# An antibody Fv against an Acinetobacter DUF1496 protein

The target was a DUF1496 domain-containing protein from Acinetobacter, possibly a single domain of it.

Target sequence: MMLGLIIFSPMAHAKNETWLAGTRYKGQLTIPMGNQTLLWKCNGSVCRVSGSFTHTLSLEACQALVKRTGPLRFFKNTQGKIWTYNSKELAECNKTAR

Starting Fv: VH: QVQLVQSGAEVKKPGASVKVSCKAFGYTFTDYNNHWVRQAPGQGLEWVGWIHLGDGKTNYAQKFQGRVTMTRDTSISTAYMELSRLRSDDTAVYYCARLSEEREALDIWGQGTMVTVSS VL: DIQMTQSPSSVSASVGDRVTIACRASESVFVLLNWYQQRPGKAPQLLIYAATFRESGVPSRFSGSGSGTDFTLTINSLQPEDFATYYCQQSFGKHPTFGGGTKLEIK

The predicted pose of the binder on its target:
Amino acid sequence: MMLGLIIFSPMAHAKNETWLAGTRYKGQLTIPMGNQTLLWKCNGSVCRVSGSFTHTLSLEACQALVKRTGPLRFFKNTQGKIWTYNSKELAECNKTAR
Amino acid sequence: QVQLVQSGAEVKKPGASVKVSCKAFGYTFTDYNNHWVRQAPGQGLEWVGWIHLGDGKTNYAQKFQGRVTMTRDTSISTAYMELSRLRSDDTAVYYCARLSEEREALDIWGQGTMVTVSS
Amino acid sequence: DIQMTQSPSSVSASVGDRVTIACRASESVFVLLNWYQQRPGKAPQLLIYAATFRESGVPSRFSGSGSGTDFTLTINSLQPEDFATYYCQQSFGKHPTFGGGTKLEIK
């Protein structure tokens, strides 16, 4: 019954999510996360990454990032989800920071 | 050449609707959010909303919720904004603009479309 | 929504002057603050992004500073083409919002 046919679109023409992180880190960071590799581009004020994500924000992604950048001032997407210093999620993320 | 070209000026009566188009050139249309910003004569810039051109998700300013609809036709690289139940204080130049994800800023703007609402 | 307040609403200045324009957010936008220039009859153009970075082609006499809630655009040695209206805009919150604008006029 299950065919070997791949029915998923191989390419999305648009990015589904963009995440932004407040940090002074500058450069690029290639960070594995599950089955994905995230390429963070950081300009000395903000790191950003875009891709097809299943979550609007990811604690796992945040934790992986802060191990390289240190604590974040914020972690957000472009569609209204925002973690700041008052958020339990950002506090939990930053506990893993270097 | 990267640019946004908008449809021409419109004159409408109160209670009518207007649909403004914004055609993109020189870049991959579906990678971006397209924002709409309006400016009443002699006034400042007012954000209306955005549409993600790849998946059609929208986000509208509270003031326009229920009166504005943003759509796109990816086959012709064109975004649309429709504003319904027009009133005289909707008279403005309506701009479309592309959000640069790298800059988190509106880096390419259309030339603007004047919409005049008068009886 | 995060409210953006610009001051002054207008300023008269001469070619060669140094002008500063202030922008204040009702809550922290961190560094996610942009500046746009709008010449009369034209669409706005991106001038400064992320509070301090000049867009390509923007002369070095333009500089942005600040973080959090208080931001400043500075124009050193005004040129004739700088007489325009300037807008700040935050990109941190759920919805972007603009300041009310600052019109920079000759004299």
């Amino acid at each position: 019954m299950m065919l070997g046919l791949i029915i998923f679109s191989p390419m999305a023409h648009a990015k589904n999510e963009t995440w932004l992180a407040g940090t002074r880190y500058k450069g690029q960071l290639t960070i594995p996360m599950g089955n994905q590799t995230l390429l963070w581009k950081c300009n000395g004020s903000v790191c950003r990454v875009s891709g097809s994500f299943t979550h609007t924000l990811s604690l796992e992604a945040c934790q992986a990032l802060v191990k390289r950048t240190g604590p974040l001032r914020f972690f957000k997407n472009t569609q209204g989800k925002i973690w700041t210093y008052n958020s339990k999620e950002l506090a939990e993320c930053n506990k893993t920071a270097r | 050449q990267v640019q946004l070209v908008q449809s021409g000026a419109e004159v409408k009566k109160p209670g009518a609707s207007v649909k403004v188009s914004c055609k993109a050139f020189g870049y991959t249309f579906t990678d971006y959010n397209n924002h709409w910003v309006r400016q009443a004569p002699g006034q400042g810039l007012e954000w209306v909303g955005w549409i993600h051109l790849g998946d059609g998700k929208t986000n509208y300013a509270q003031k326009f919720q229920g009166r504005v609809t943003m759509t796109r036709d990816t086959s012709i690289s064109t975004a649309y904004m429709e504003l319904s139940r027009l009133r005289s204080d909707d008279t403005a130049v309506y701009y479309c603009a592309r959000l640069s994800e790298e800059r988190e800023a509106l880096d390419i703007w259309g030339q603007g479309t004047m919409v005049t609402v008068s009886s | 929504d995060i409210q953006m307040t610009q001051s002054p609403s207008s300023v008269s200045a001469s070619v060669g002057d140094r002008v500063t324009i202030a922008c204040r957010a009702s809550e922290s936008v961190f560094v996610l603050l942009n500046w746009y220039q709008q010449r009369p009859g034209k669409a706005p153009q991106l001038l400064i992004y992320a509070a301090t970075f000049r867009e390509s082609g923007v002369p070095s006499r333009f500089s942005g500073s600040g973080s959090g809630t208080d931001f400043t655009l500075t124009i050193n040695s005004l040129q004739p083409e700088d007489f325009a209206t300037y807008y700040c805009q935050q990109s941190f919150g759920k919805h972007p919002t603009f300041g009310g604008g600052t019109k920079l006029e000759i004299k």

The site combined strand residues, including target L20, R73, F74 and K76, with loop residues such as target N43, Q79 and I82. Binder residues are marked heavy or light, and numbering runs sequentially along each chain. All structures were computed, and every outcome came from comparing modelled interfaces rather than from measurement.

## The heavy-chain rim and the contacts near target L20 and F74

The first mutant, heavy Y32→N + heavy D55→N, was a better predicted binder and became the best design so far. Heavy position 32 had no lasting contact with either side chain. Heavy N55 brushed target K15 and N16, where the aspartate had made no steady contact, though so faint a touch hardly explained the gain.

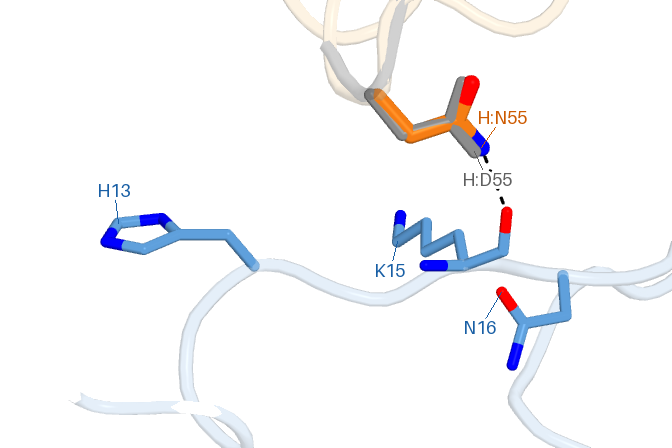
Heavy D55→N near target H13, K15 and N16, with the old side chain gray, the new one orange and the target's residues blue. Here and below, any dashes link polar atoms that lie close in one sampled model; the text follows the consensus of the predictions, so the two can differ.

Heavy E101→N + heavy E104→A + light L32→N + light K94→T was predicted to bind far worse. The Fv could no longer be placed reliably. Previously, heavy E101 had grazed target R48, while heavy E104, light L32 and light K94 had rested on target L20, F74 and G80, respectively. Shorter or more polar side chains may have covered the hydrophobic residues poorly.

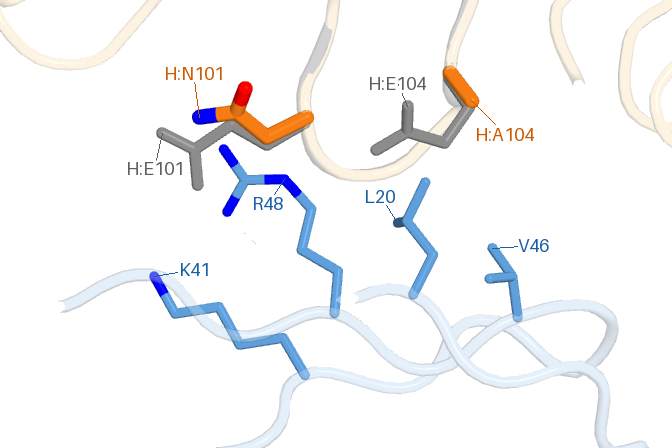
Heavy E101→N + heavy E104→A, with target L20, K41, V46 and R48.

## The loops around target N43, H55 and Q79

Heavy K57→Q + light F30→Q + light A50→Q gave a large predicted gain, and all three substitutions were kept. Heavy position 57 exchanged packing against target Q79 for a hydrogen bond to target H55. Light Q50 hydrogen-bonded to target N43, which an alanine side chain cannot do. Light Q30 retained target F74 but let go of target R73, and light F53 settled against target S45. The new hydrogen bonds plausibly helped, although neither was tested alone.

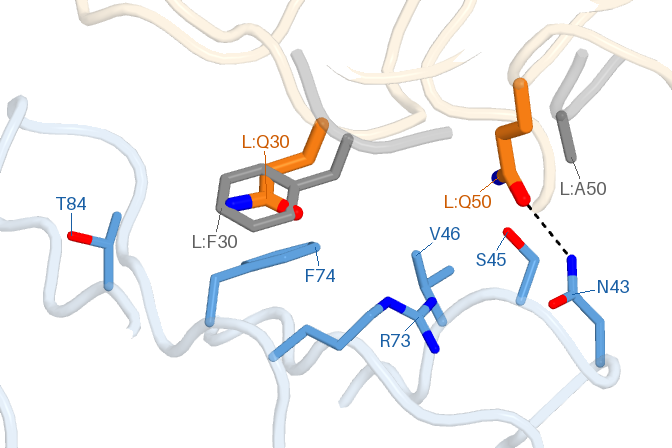
Light F30→Q + light A50→Q, with target N43, S45, V46, R73, F74 and T84.

The modelled interface deteriorated sharply with heavy N59→Y + light V31→F + light S91→A + light G93→A. No dependable binding orientation emerged. The original residues had only skimmed the site: heavy N59 at target T78 and Q79, light V31 at target S45 and V46, light S91 at target K76, and light G93 at target I82. Three substitutions added bulk, so crowding was one possible cause.

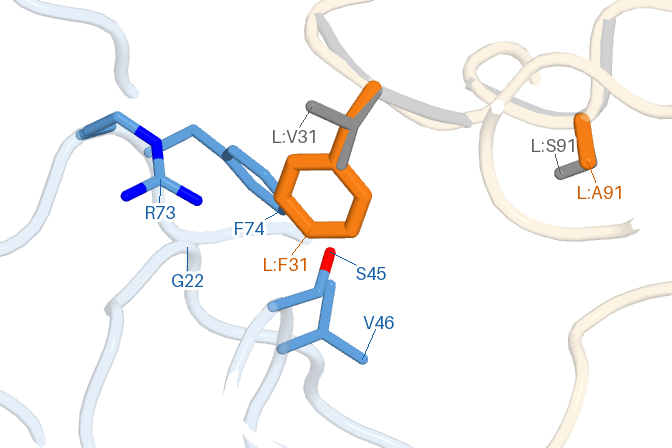
Light V31→F + light S91→A, with target G22, S45, V46, R73 and F74.

## The heavy chain facing target L20 and R48

Heavy E101→D + heavy E104→F + light Q30→F + light Q50→A made a poorer predicted binder. Heavy E101 had held target R48 through packing, a salt bridge and a backbone hydrogen bond. Aspartate, with the same charge but one carbon less, only grazed it. Light A50 gave up the bond to target N43.

Heavy F104 added target T78 to its contact with target L20, light F30 regained target R73, and packing around target S45 and Q79 was redistributed. The added aromatic surface apparently could not offset the lost polar contacts.

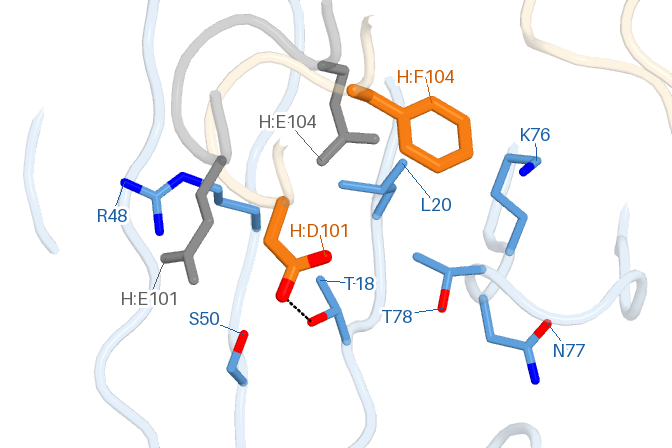
Heavy E101→D + heavy E104→F, with target T18, L20, R48 and T78.

A large predicted loss followed heavy H52→Y + heavy E104→P. The complex had no well-defined arrangement. Heavy H52 had lightly touched target K15, and heavy E104 had lain against target L20. Proline may have distorted CDR-H3, or tyrosine may have been too large.

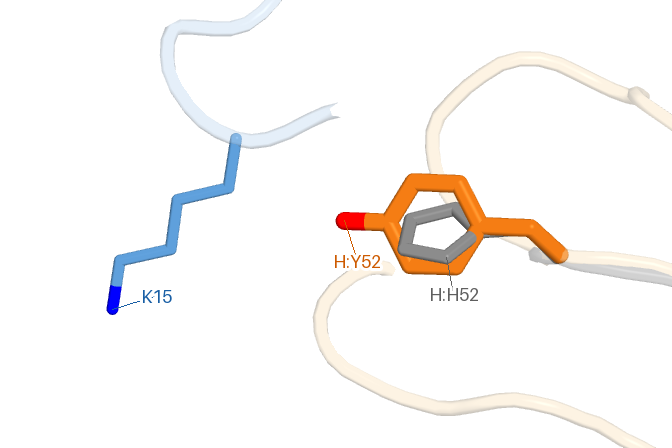
Heavy H52→Y beside target K15.

## Light CDR3 and heavy CDR2

Heavy G54→Q + light F92→K was a far poorer predicted binder, and its placement was uncertain. Light F92 had nestled against target F74, K76 and I82, with a backbone hydrogen bond to target K76. Lysine would replace that ring with a positive charge beside another lysine. Heavy G54 had made no steady contact, but losing a glycine could also have strained its loop.

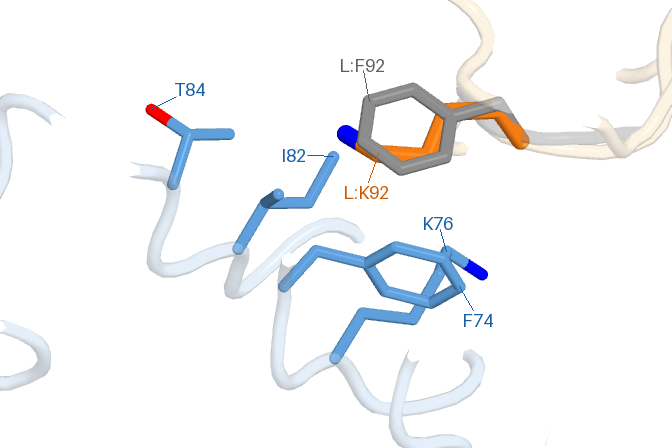
Light F92→K, with target F74, K76, I82 and T84.

Heavy Q57→H + light F92→E was also predicted to bind much worse, again without a reliable orientation. Glutamate could in principle pair with target K76, yet mutants with either charge at light position 92 fared badly. This suggested a need for nonpolar surface there, although replacing heavy Q57, the partner of target H55, may have contributed.

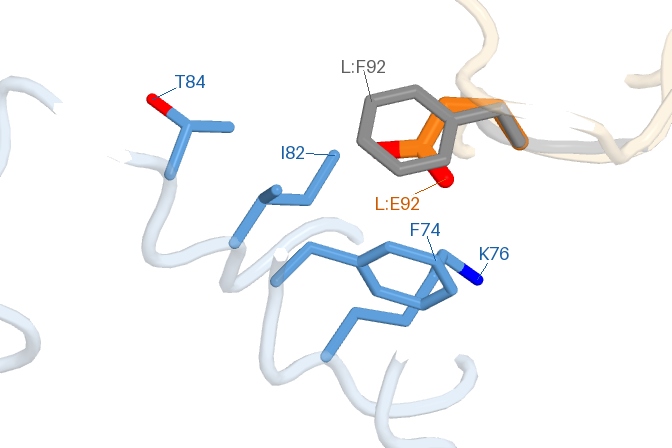
Light F92→E, with target F74, K76, I82 and T84.

## Polar contacts at target N43, R48 and H55

With heavy Q57→E + light Q50→A, the modelled interface deteriorated greatly. The new contacts could not be established, but the two glutamines had hydrogen-bonded to target H55 and N43, respectively. Glutamate keeps glutamine's shape while losing its hydrogen-bond donor, and alanine has no polar side chain, so both bonds may have suffered.

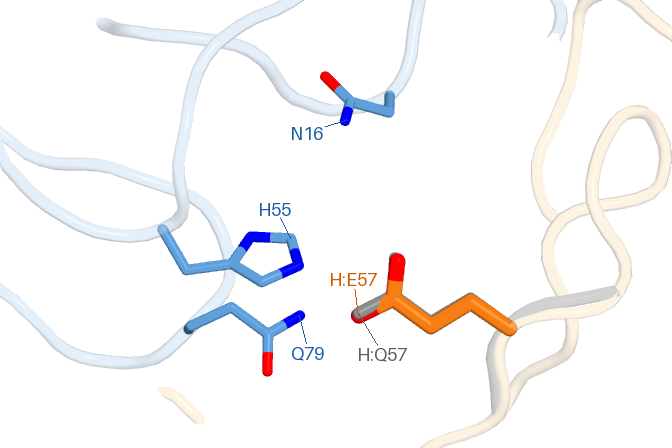
Heavy Q57→E, with target N16, H55 and Q79.

Heavy H52→D + heavy E101→D + light Q50→A brought a large predicted loss. The Fv shifted, and heavy D101 bonded to target T18 in place of target R48. Light A50 lost target N43, light F92 lost target K76, and light F53 left target S45. Heavy D52 and heavy N33 gained hydrogen bonds to target Q79, with new packing nearby, but these seemed a poor exchange.

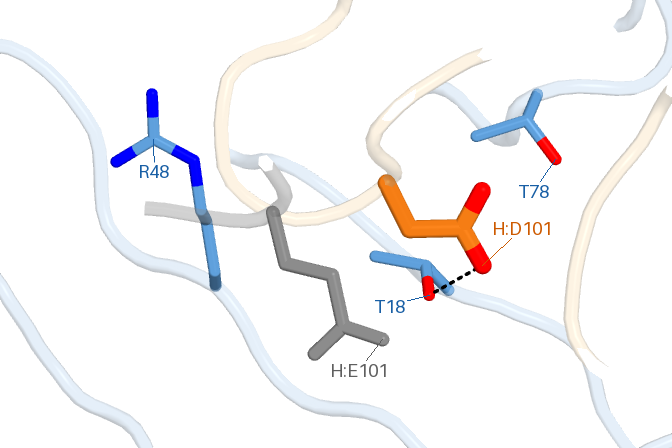
Heavy E101→D, with target T18, R48 and T78.

The mutant heavy N55→Q + heavy E101→Q + light Q30→N + light S91→Y was predicted to bind far worse. Heavy Q55 pressed more closely against target K15, light N30 added a hydrogen bond to target R73, and light Y91 remained peripheral. Neutral heavy Q101 could not form the salt bridge and merely brushed target R48, making that the likeliest cause.

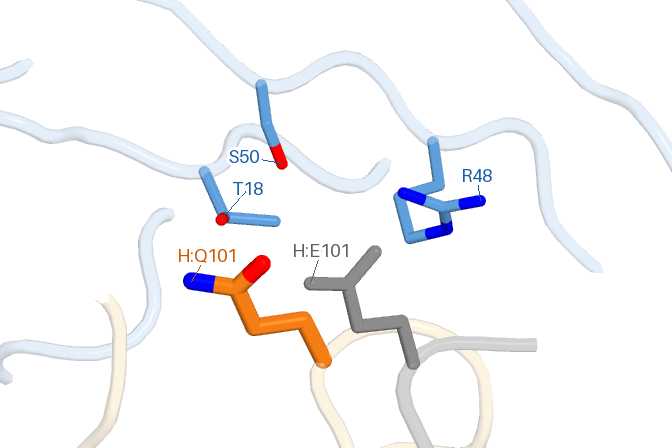
Heavy E101→Q, with target T18, R48 and S50.

Heavy E101→Q + light L32→A + light K94→H produced a much poorer predicted binder, with no trustworthy placement. The substitutions removed the charge facing target R48, trimmed the leucine on target F74, and replaced the lysine lying along target Q79 and G80. Any of these could have mattered.

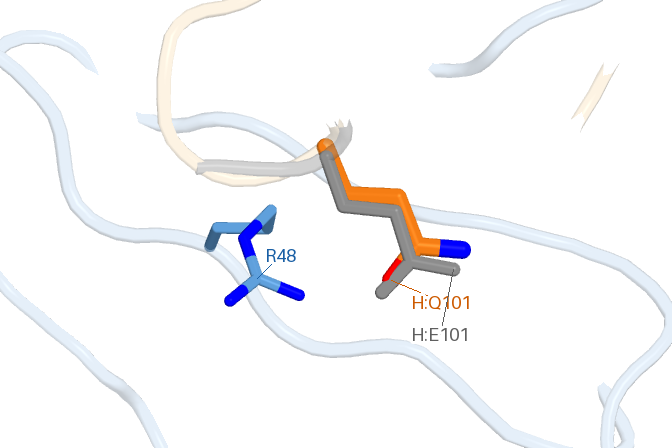
Heavy E101→Q beside target R48.

## The CDR1 loops and their neighbours

The modelled interface improved with heavy D31→H + heavy L99→P + heavy R103→E + light Q30→F, which became the best design so far. Heavy H31 lay against target K15 and N16, where aspartate had no steady contact, and light F30 spanned target R73 as well as F74. Heavy positions 99 and 103 had no lasting contact before or after, so any effect was probably indirect.

The Fv also shifted. Heavy N33 hydrogen-bonded to the backbone of target T78, while heavy W50 packed against target Q79 and heavy H52 bonded to it. Light F92 lost its backbone bond, and light F53 and light K94 left target S45 and Q79, respectively. No single substitution could be credited.

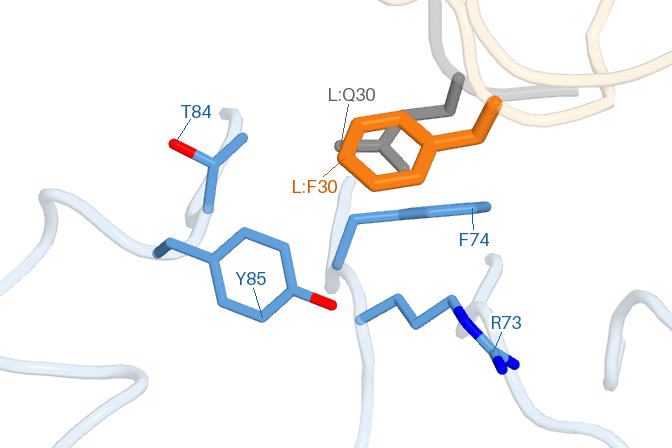
Light Q30→F, with target R73, F74, T84 and Y85.

Heavy N55→P + heavy E101→A + light F30→E + light L32→I resulted in a predicted loss. Proline removed the hydrogen bond that heavy N55 had by then formed with target H55. Light I32 kept target F74 but lost target K76, and heavy H31 left target K15. A salt bridge from light E30 to target R73 apparently did not compensate, nor did backbone bonds from heavy A101 to target R48 and from light S91 to target K76.

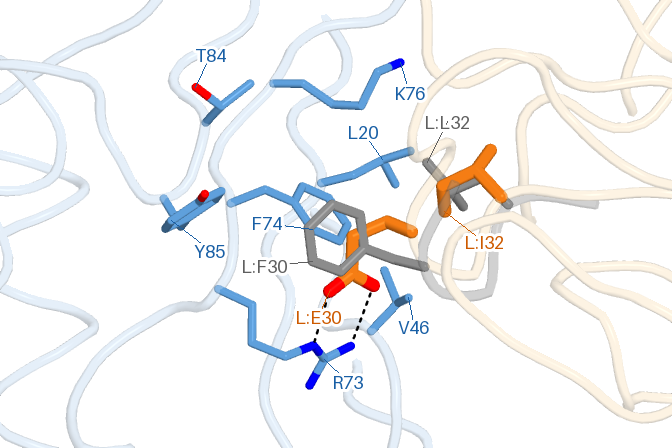
Light F30→E + light L32→I, with target L20, R73, F74 and K76.

Heavy N33→D + heavy H52→N + heavy Q57→H + light F53→H was predicted to bind much worse. Heavy D33 lost the bond to the backbone of target T78, perhaps because aspartate lacks a side-chain donor. The shorter heavy N52 only grazed target N16 and Q79, both formerly hydrogen-bonded by the histidine, and heavy N55 lost its bond to target H55. Heavy position 57 stayed marginal, while light H53 traded packing on target N43 for a bond to target S45. The broken heavy-chain network was the most plausible explanation.

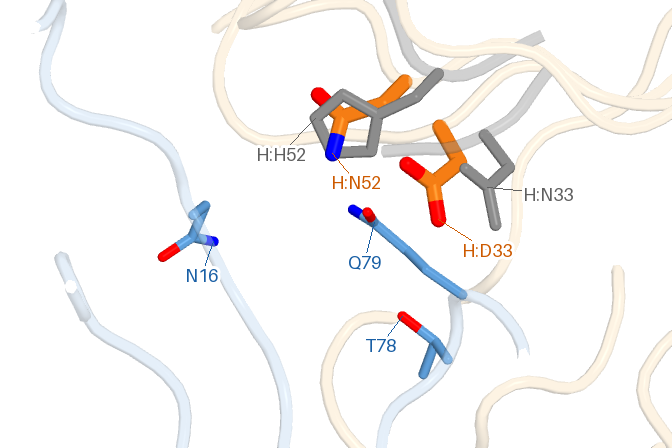
Heavy H52→N + heavy N33→D, with target N16, T78 and Q79.

## The whole interface

The best design overall was a far better predicted binder than the start. It carried heavy D31→H + Y32→N + D55→N + K57→Q + L99→P + R103→E, together with light A50→Q.

Final Fv: VH: QVQLVQSGAEVKKPGASVKVSCKAFGYTFTHNNNHWVRQAPGQGLEWVGWIHLGNGQTNYAQKFQGRVTMTRDTSISTAYMELSRLRSDDTAVYYCARPSEEEEALDIWGQGTMVTVSS VL: DIQMTQSPSSVSASVGDRVTIACRASESVFVLLNWYQQRPGKAPQLLIYQATFRESGVPSRFSGSGSGTDFTLTINSLQPEDFATYYCQQSFGKHPTFGGGTKLEIK

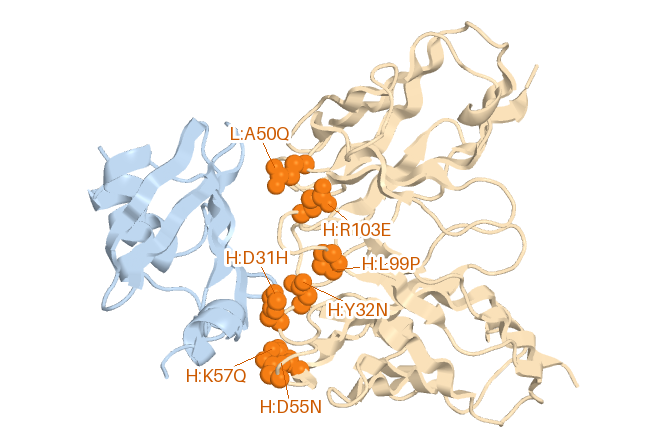
The final complex, with the target pale blue, the binder pale orange and side chains that differ from the start as orange spheres.

The predictions favored nonpolar cover around target F74, supplied by rings at light positions 30 and 92 and leucine at light position 32, though light position 30 also tolerated glutamine. Around this patch they favored neutral hydrogen-bonding side chains: light Q50 for target N43, heavy N33 for target T78, heavy H52 for target N16 and Q79, and heavy N55 for target H55. Heavy H31, W50 and E104 and light V31 and F53 added packing.

Target R48 was best served by a CDR-H3 glutamate, with heavy E102 supplying the salt bridge in the final model. Since substitutions always came in groups, the cautions remained inferences. The predictions argued against charge at light position 92, alanine at light position 50, and replacing heavy H52, heavy E101, heavy E104 or light L32.